# Changing a nanobody against a DUF2442 domain-containing protein

The target is a DUF2442 domain-containing protein from Gammaproteobacteria.

Target sequence: MKLKCFEHLEGYRFMLTFENGEIKQADLQELIGAYVAPDALSTARINPEWECLEFNDGMVDIEPKTLYRYATAAESRQAA

Starting nanobody, numbered sequentially: EVQLVESGGGLVQAGGSLRLSCAASGRTFSISRMGWFRQAPGKERTFVARIKLSSGSTYYADSVKGRFTISRDNAKNTVYLQMNSLKPEDTAIYYCAALGNEEYSVVYAYWGQGTQVTVSS

The two are predicted to dock like this:
């Protein structure tokens, strides 16, 4: 599983596009909010070698399948 | 619980080499990545090198590519940083750090005490 691209929406909400073609919208606050301040959200990038989502120059480092599982779980809570 | 202990720091002349070691103990199978970070006096801690423990895949900061090599010995739960062609700009406290493999682990949560590297001109 690899993250293809992302878009920062508002607050901690991100649109995440995975290499399997799935697109998921997720609020990342519970995942990263303790470590990434709102003004640091602009540091988001995809690592060119590992294709993980990073913040703060790699101090926060999210595996693509962790991100996928989190986003999937978040969709289930929102759908309920 | 994971404990990290760095060793191998010291004083070296520019152009020289050092090899740092970081021994992990405790619940070592609960870590997915290890890495080296450094902090120069008066500056923020910055990334140097990282390694995925499962695959051995590595990633380096641009400032050290081609000069530094991170490697691992999974049998000893140890990672190494081979530092070649050292420059005065490499002077810093070098920290070993580990990121857990628990669900939703996203931050380097385990840190060593640091080992001083000083590169003289």
């Amino acid at each position: 599983m690899k993250l293809k691209c992302f878009e920062h929406l508002e607050g901690y909400r991100f649109m995440l596009t995975f290499e399997n073609g799935e697109i998921k919208q997720a609020d990342l606050q519970e995942l990263i909010g303790a470590y990434v301040a709102p003004d640091a959200l602009s540091t988001a990038r995809i690592n060119p070698e590992w294709e993980c989502l990073e913040f703060n120059d790699g101090m926060v480092d999210i595996e693509p399948k962790t991100l996928y599982r989190y986003a999937t779980a978040a969709e289930s809570r929102q759908a309920a | 619980e994971v404990q990290l202990v760095e060793s191998g720091g010291g004083l070296v002349q520019a152009g020289g080499s050092l090899r740092l070691s970081c021994a992990a103990s405790g619940r070592t199978f609960s870590i997915s990545r290890m890495g080296w970070f450094r902090q120069a006096p008066g500056k923020e801690r910055t990334f140097v090198a990282r390694i995925k423990l499962s695959s051995g895949s590595t990633y380096y900061a641009d400032s050290v590519k081609g000069r530094f090599t991170i490697s691992r010995d999974n049998a000893k739960n140890t990672v190494y940083l081979q530092m070649n062609s050292l420059k005065p700009e490499d002077t810093a406290i070098y920290y070993c750090a580990a990121l857990g493999n628990e669900e939703y682990s996203v931050v380097y949560a385990y840190w060593g005490q640091g080992t001083q590297v000083t590169v003289s001109s």

All structures and outcomes here are computed predictions, not laboratory measurements.

## Step 1: L99R

What does arginine do in place of a CDR3 leucine?

Result: The predicted effect is neutral, so the starting design remains the template, the best design so far. L99 rests against target D61. Arginine adds a salt bridge and a hydrogen bond to that residue, but binder R33 and R50 already pair with it, so another positive charge may be redundant.

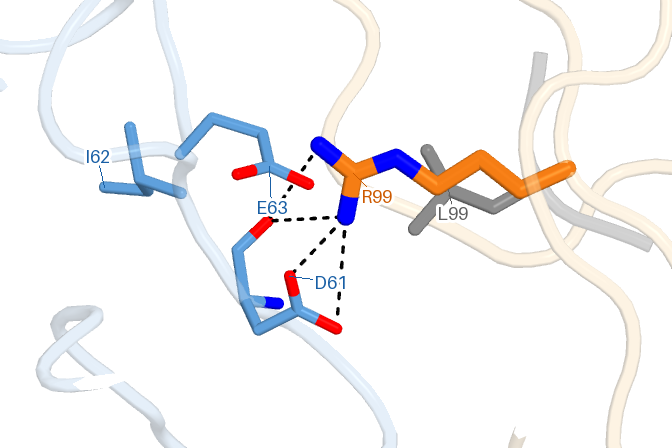
L99R near target D61, I62 and E63, with the old side chain gray, the new one orange and target residues blue. Throughout, dashed lines are the polar contacts of just the one model drawn; the text goes by what most predictions agree on, which may be fewer bonds.

## Step 2: R50K

Does it matter which basic residue occupies this CDR2 position?

Result: Lysine outperforms arginine in silico and enters the template. It keeps the contact with target W50 and the salt bridges to E54 and D61. Hydrogen bonds to target G58 and from binder S57 to W50 disappear, while binder F47 and Y108 gain backbone bonds to target D57 and M59. The slimmer side chain may let the surfaces settle together better.

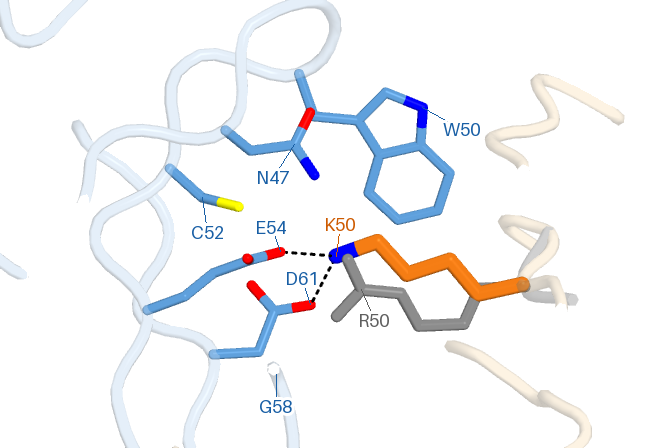
R50K among target W50, E54, G58 and D61.

## Step 3: R33Y + K52F

What if aromatic rings replace basic residues in CDR1 and CDR2?

Result: The predicted loss is large, and the pair is dropped. Both original residues lie against target W50, and R33 also forms salt bridges with D61 and E63. The variant cannot be placed reliably on the target. Losing charge pairing is a plausible cause, though neither change is tested alone.

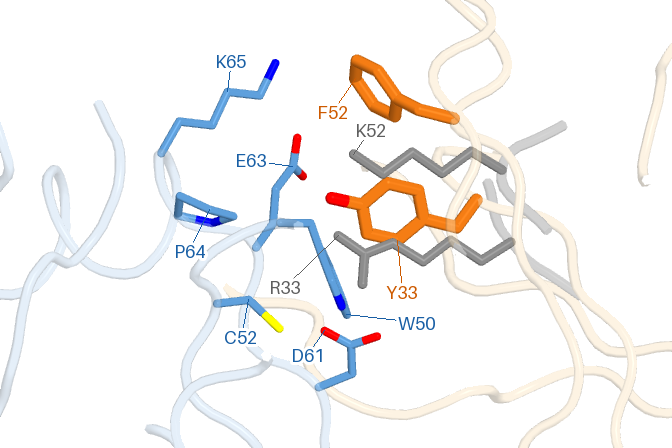
R33Y + K52F near target W50, D61 and E63.

## Step 4: K50L

How does a hydrophobic leucine fare at binder position 50?

Result: It underperforms badly in silico, and lysine stays. No dependable binding arrangement emerges. Leucine could in principle cover target W50, but it offers nothing to the carboxylates of E54 and D61.

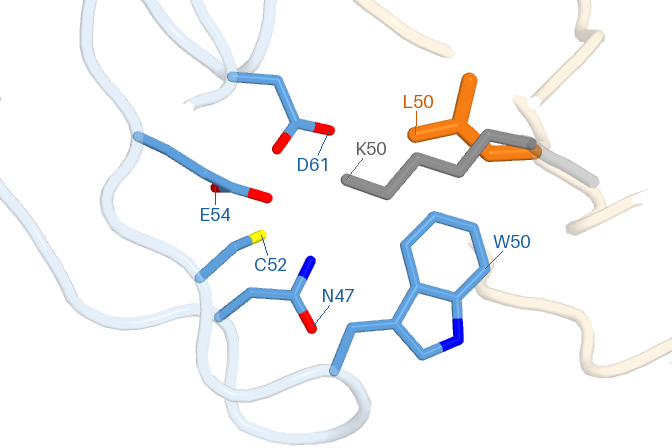
K50L near target W50, E54 and D61.

## Step 5: K50W

And how does tryptophan fare there?

Result: The predicted effect is strongly negative, leaving the template unchanged. Again the complex has no trustworthy arrangement. Two basic residues work here and two hydrophobic ones of different size do not, suggesting that the salt bridges to target E54 and D61 are what matter.

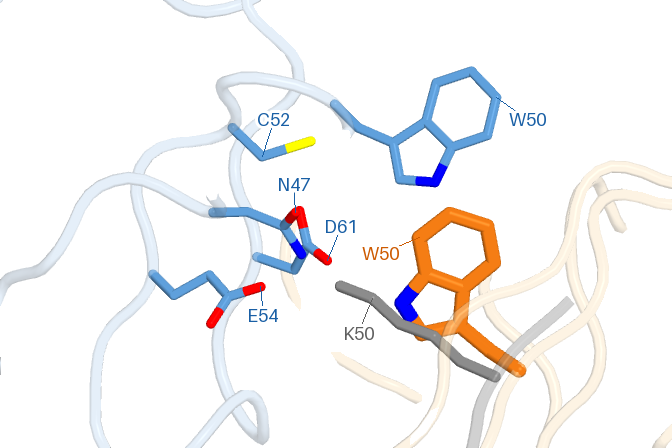
K50W near target W50, E54 and D61.

## Step 6: K52G + V107Y

What comes of removing a CDR2 side chain while enlarging one in CDR3?

Result: A predicted loss follows, and neither change is kept. Glycine gives up most of the lysine's contact with target W50. Y107 still meets target Y35 and now reaches M59, while binder S57 gains contacts with E49 and W50. These additions may not repay the missing lysine, or the tyrosine may itself fit poorly.

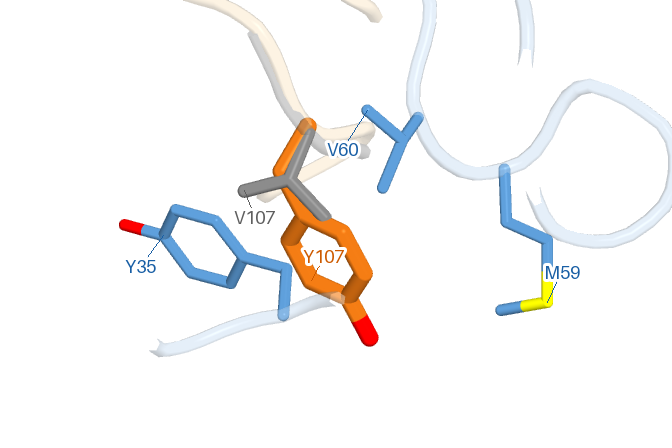
V107Y beside target Y35, M59 and V60.

## Step 7: S105V

What happens when a CDR3 serine becomes valine?

Result: The variant underperforms in silico and is set aside. Serine only grazes target D61, and valine makes no consistent contact. The contacts explain little, though a branched side chain might disturb the loop's shape.

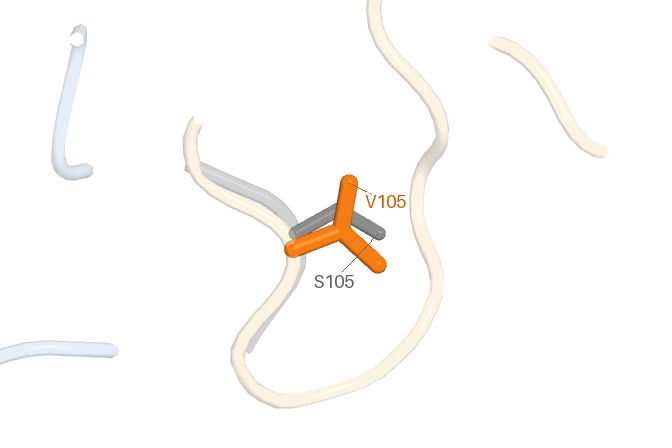
S105V, with no target residue close enough to show.

## Step 8: Y59T + E103L

How does the design respond to a smaller CDR2 residue and one less CDR3 charge?

Result: The pair brings a predicted gain and joins the template. Y59 lies across target N47, P48, E49 and W50. Threonine lets go of P48 but adds hydrogen bonds to N47 and E49, which suits this polar edge. L103 trades a salt bridge with target R69 for packing against it. Binder K50 and S57 also recover their hydrogen bonds, and Y108 gains one to target D61. Either change could be responsible.

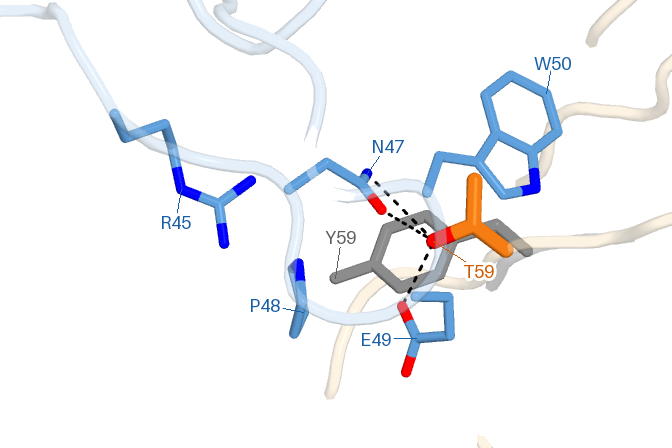
Y59T beside target N47, P48, E49 and W50.

## Step 9: S55D

What does an added negative charge do in CDR2?

Result: The predicted effect is negative, so serine stays. Neither residue touches the target consistently, and the new contacts elsewhere, binder R33 with target D61 and W111 with M59, do not explain a loss. Longer-range repulsion from the acidic surface is one possibility.

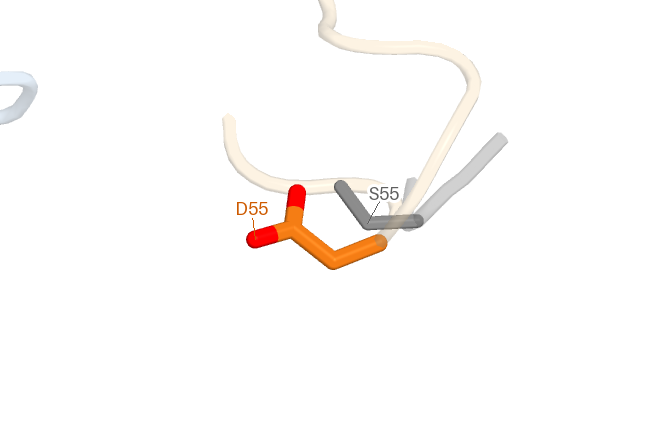
S55D, with no target residue near enough to draw.

## Step 10: I51Q + V106T

What if hydrophobic residues in CDR2 and CDR3 both turn polar?

Result: This design underperforms by a wide margin in silico and is discarded. V106 nestles among target L31, Y35, V60 and I62. Threonine keeps the backbone bond to D61 and adds a hydrogen bond to the L31 backbone, but loses Y35 and V60. A hydroxyl probably suits this greasy pocket poorly. Position 51 hardly meets the target either way, although glutamine could unsettle the nanobody's core.

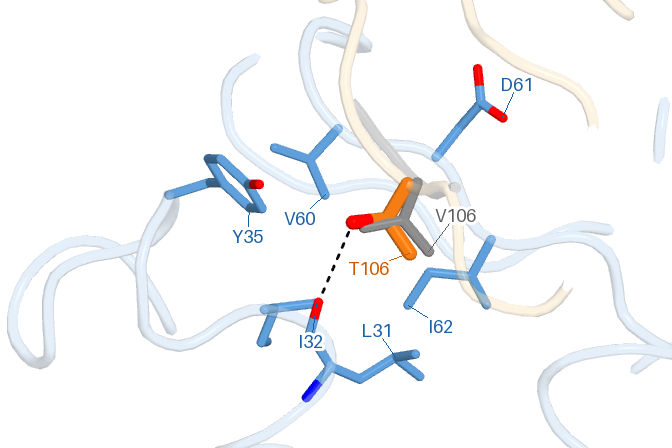
V106T among target L31, Y35, V60, D61 and I62.

## Step 11: S57Y + Y104N

How about adding a tyrosine to CDR2 and removing one from CDR3?

Result: The outcome is a predicted loss, and the template stands. Y57 lacks serine's hydrogen bond to target W50. Y104 covers target L31, T66 and Y70, whereas asparagine keeps only L31 and adds a hydrogen bond to R69. Both the missing bond and the reduced coverage could contribute.

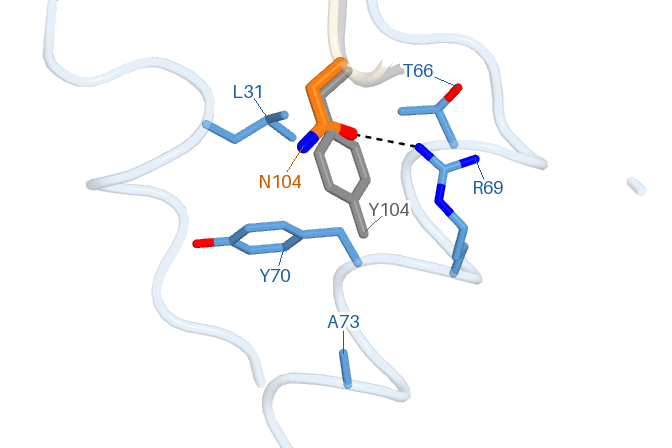
Y104N near target L31, T66, R69 and Y70.

## Step 12: Y108F

What is the effect of removing this CDR3 tyrosine's hydroxyl?

Result: The predicted effect is positive, and F108 is carried forward. Packing and backbone bonding with target M59 persist. The hydrogen bond to target D61 goes, and binder R33 now packs against that aspartate. The hydroxyl appears dispensable and may have competed for space there.

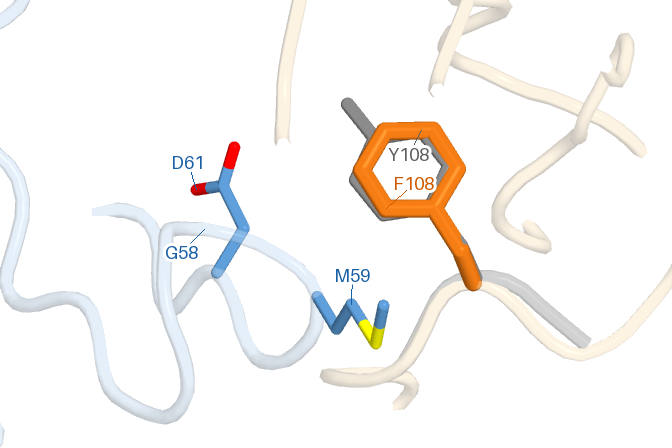
Y108F beside target G58, M59 and D61.

## Step 13: M34V

Does a smaller hydrophobic residue in CDR1 make a difference?

Result: The two designs perform about equally in silico, and methionine stays. Neither side chain makes lasting contact with the target, consistent with the flat outcome.

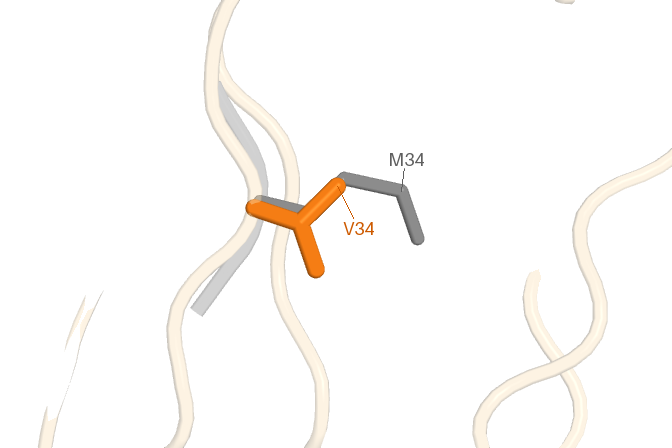
M34V, with no target residue within drawing range.

## Step 14: S32D + E102D

What do aspartates do at these CDR1 and CDR3 positions?

Result: Together they outperform the template in silico, and both are adopted. Direct contacts do not explain it: position 102 stays clear of the target, and D32 sits near the like charge of target E63. The benefit may be indirect, since binder R33 swaps packing on target D61 for a hydrogen bond to its backbone, and L103 now reaches target K65 and T66.

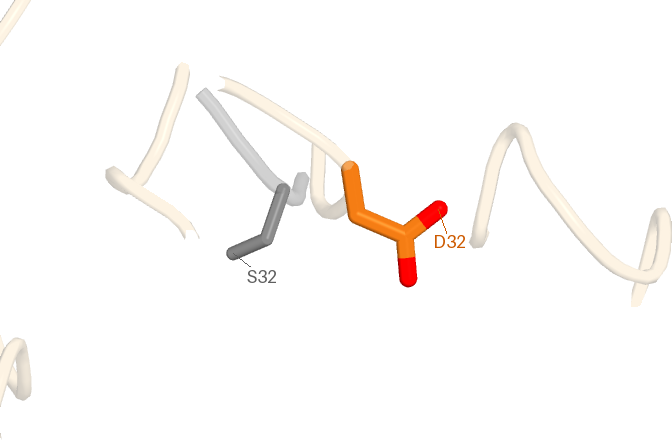
S32D, with no target residue close enough to be drawn.

## Step 15: T59E + F108I

What follows from glutamate in CDR2 combined with isoleucine in CDR3?

Result: A steep predicted loss rules out the pair. The variant's placement is too uncertain to read contacts from. Glutamate would put a negative charge where threonine bonds to target N47 and E49, and isoleucine removes the ring lying on target M59. Either could be costly.

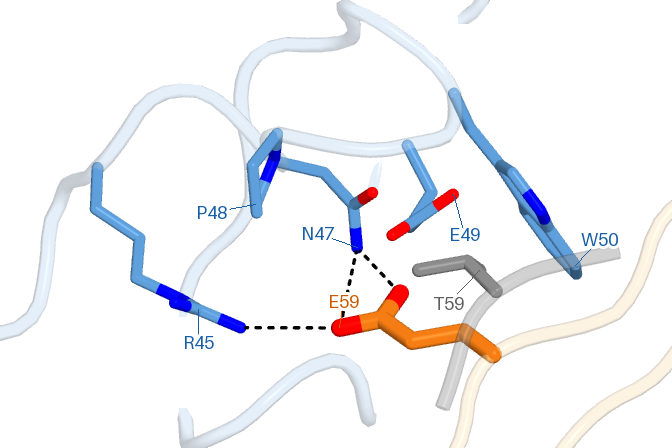
T59E near target N47, E49 and W50.

## Step 16: T58V

What if a CDR2 threonine becomes the similarly shaped valine?

Result: There is essentially no predicted change, and threonine is retained. Both residues merely brush target E49 and W50, so the hydroxyl seems to matter little.

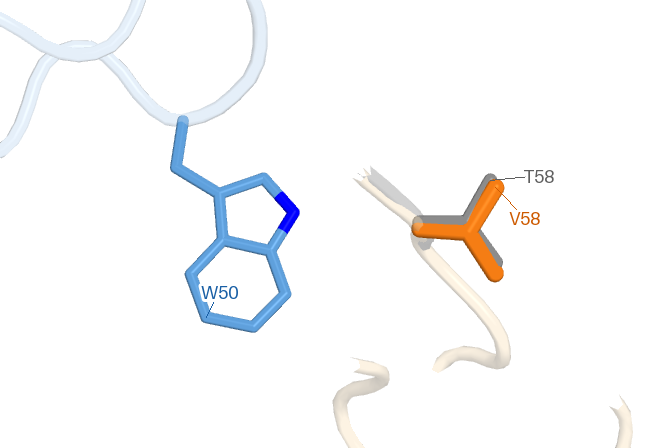
T58V near target W50.

## Step 17: F108L

How does leucine compare with phenylalanine in CDR3?

Result: The predicted effect is sharply negative, and F108 stays. Leucine preserves the packing and backbone bond with target M59, so those contacts alone do not explain the loss. Elsewhere some contacts form, but binder L103 loses its hold on target K65 and its backbone bond to T66, and R33 loses its bond to the D61 backbone. A ring, as in tyrosine or phenylalanine, may help position CDR3.

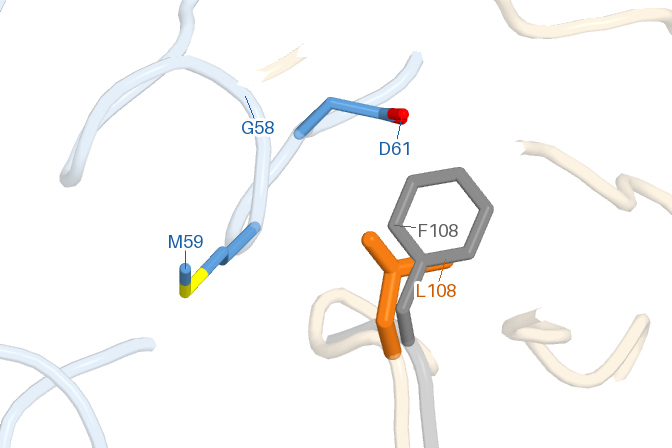
F108L beside target G58, M59 and D61.

## The final design

The best design comes from step 14 and carries S32D + R50K + Y59T + E102D + E103L + Y108F. It far outperforms the starting nanobody in silico, with a confidently predicted interface.

Final sequence: EVQLVESGGGLVQAGGSLRLSCAASGRTFSIDRMGWFRQAPGKERTFVAKIKLSSGSTTYADSVKGRFTISRDNAKNTVYLQMNSLKPEDTAIYYCAALGNDLYSVVFAYWGQGTQVTVSS

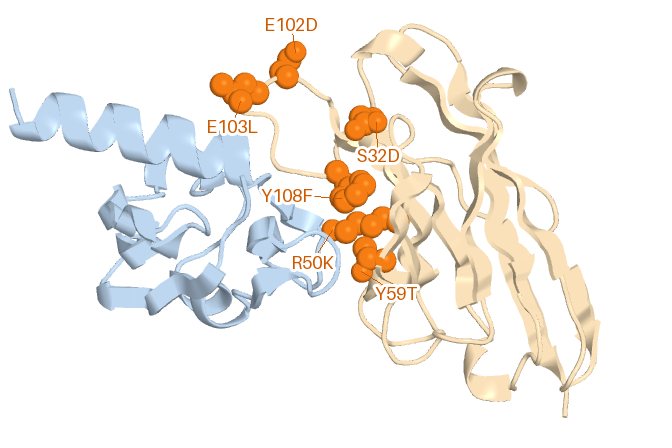
The final complex, with the target pale blue, the binder pale orange and side chains that differ from the start as orange spheres.

## What this target wants

The predictions favor positive charge facing target E54, D61 and E63, supplied by binder R33, K50 and K52, all of which also lie against target W50. The evidence is clearest at position 50, where lysine does best and leucine and tryptophan lose heavily. An extra arginine at 99 adds nothing.

On the target's nonpolar surface, the favored design places V106 among L31, Y35, V60 and I62, V107 on Y35, and Y104 across L31, T66 and Y70, with L103 against K65, T66 and R69. Small hydroxyl residues, S57 and T59, bond to target W50, N47 and E49. These preferences rest on paired changes and are less certain. Single changes support an aromatic ring at 108 on target M59, preferably phenylalanine.

The predictions argue against leucine at 108, aspartate at 55 and valine at 105, and more tentatively against a polar residue at 106 or an acid at 59.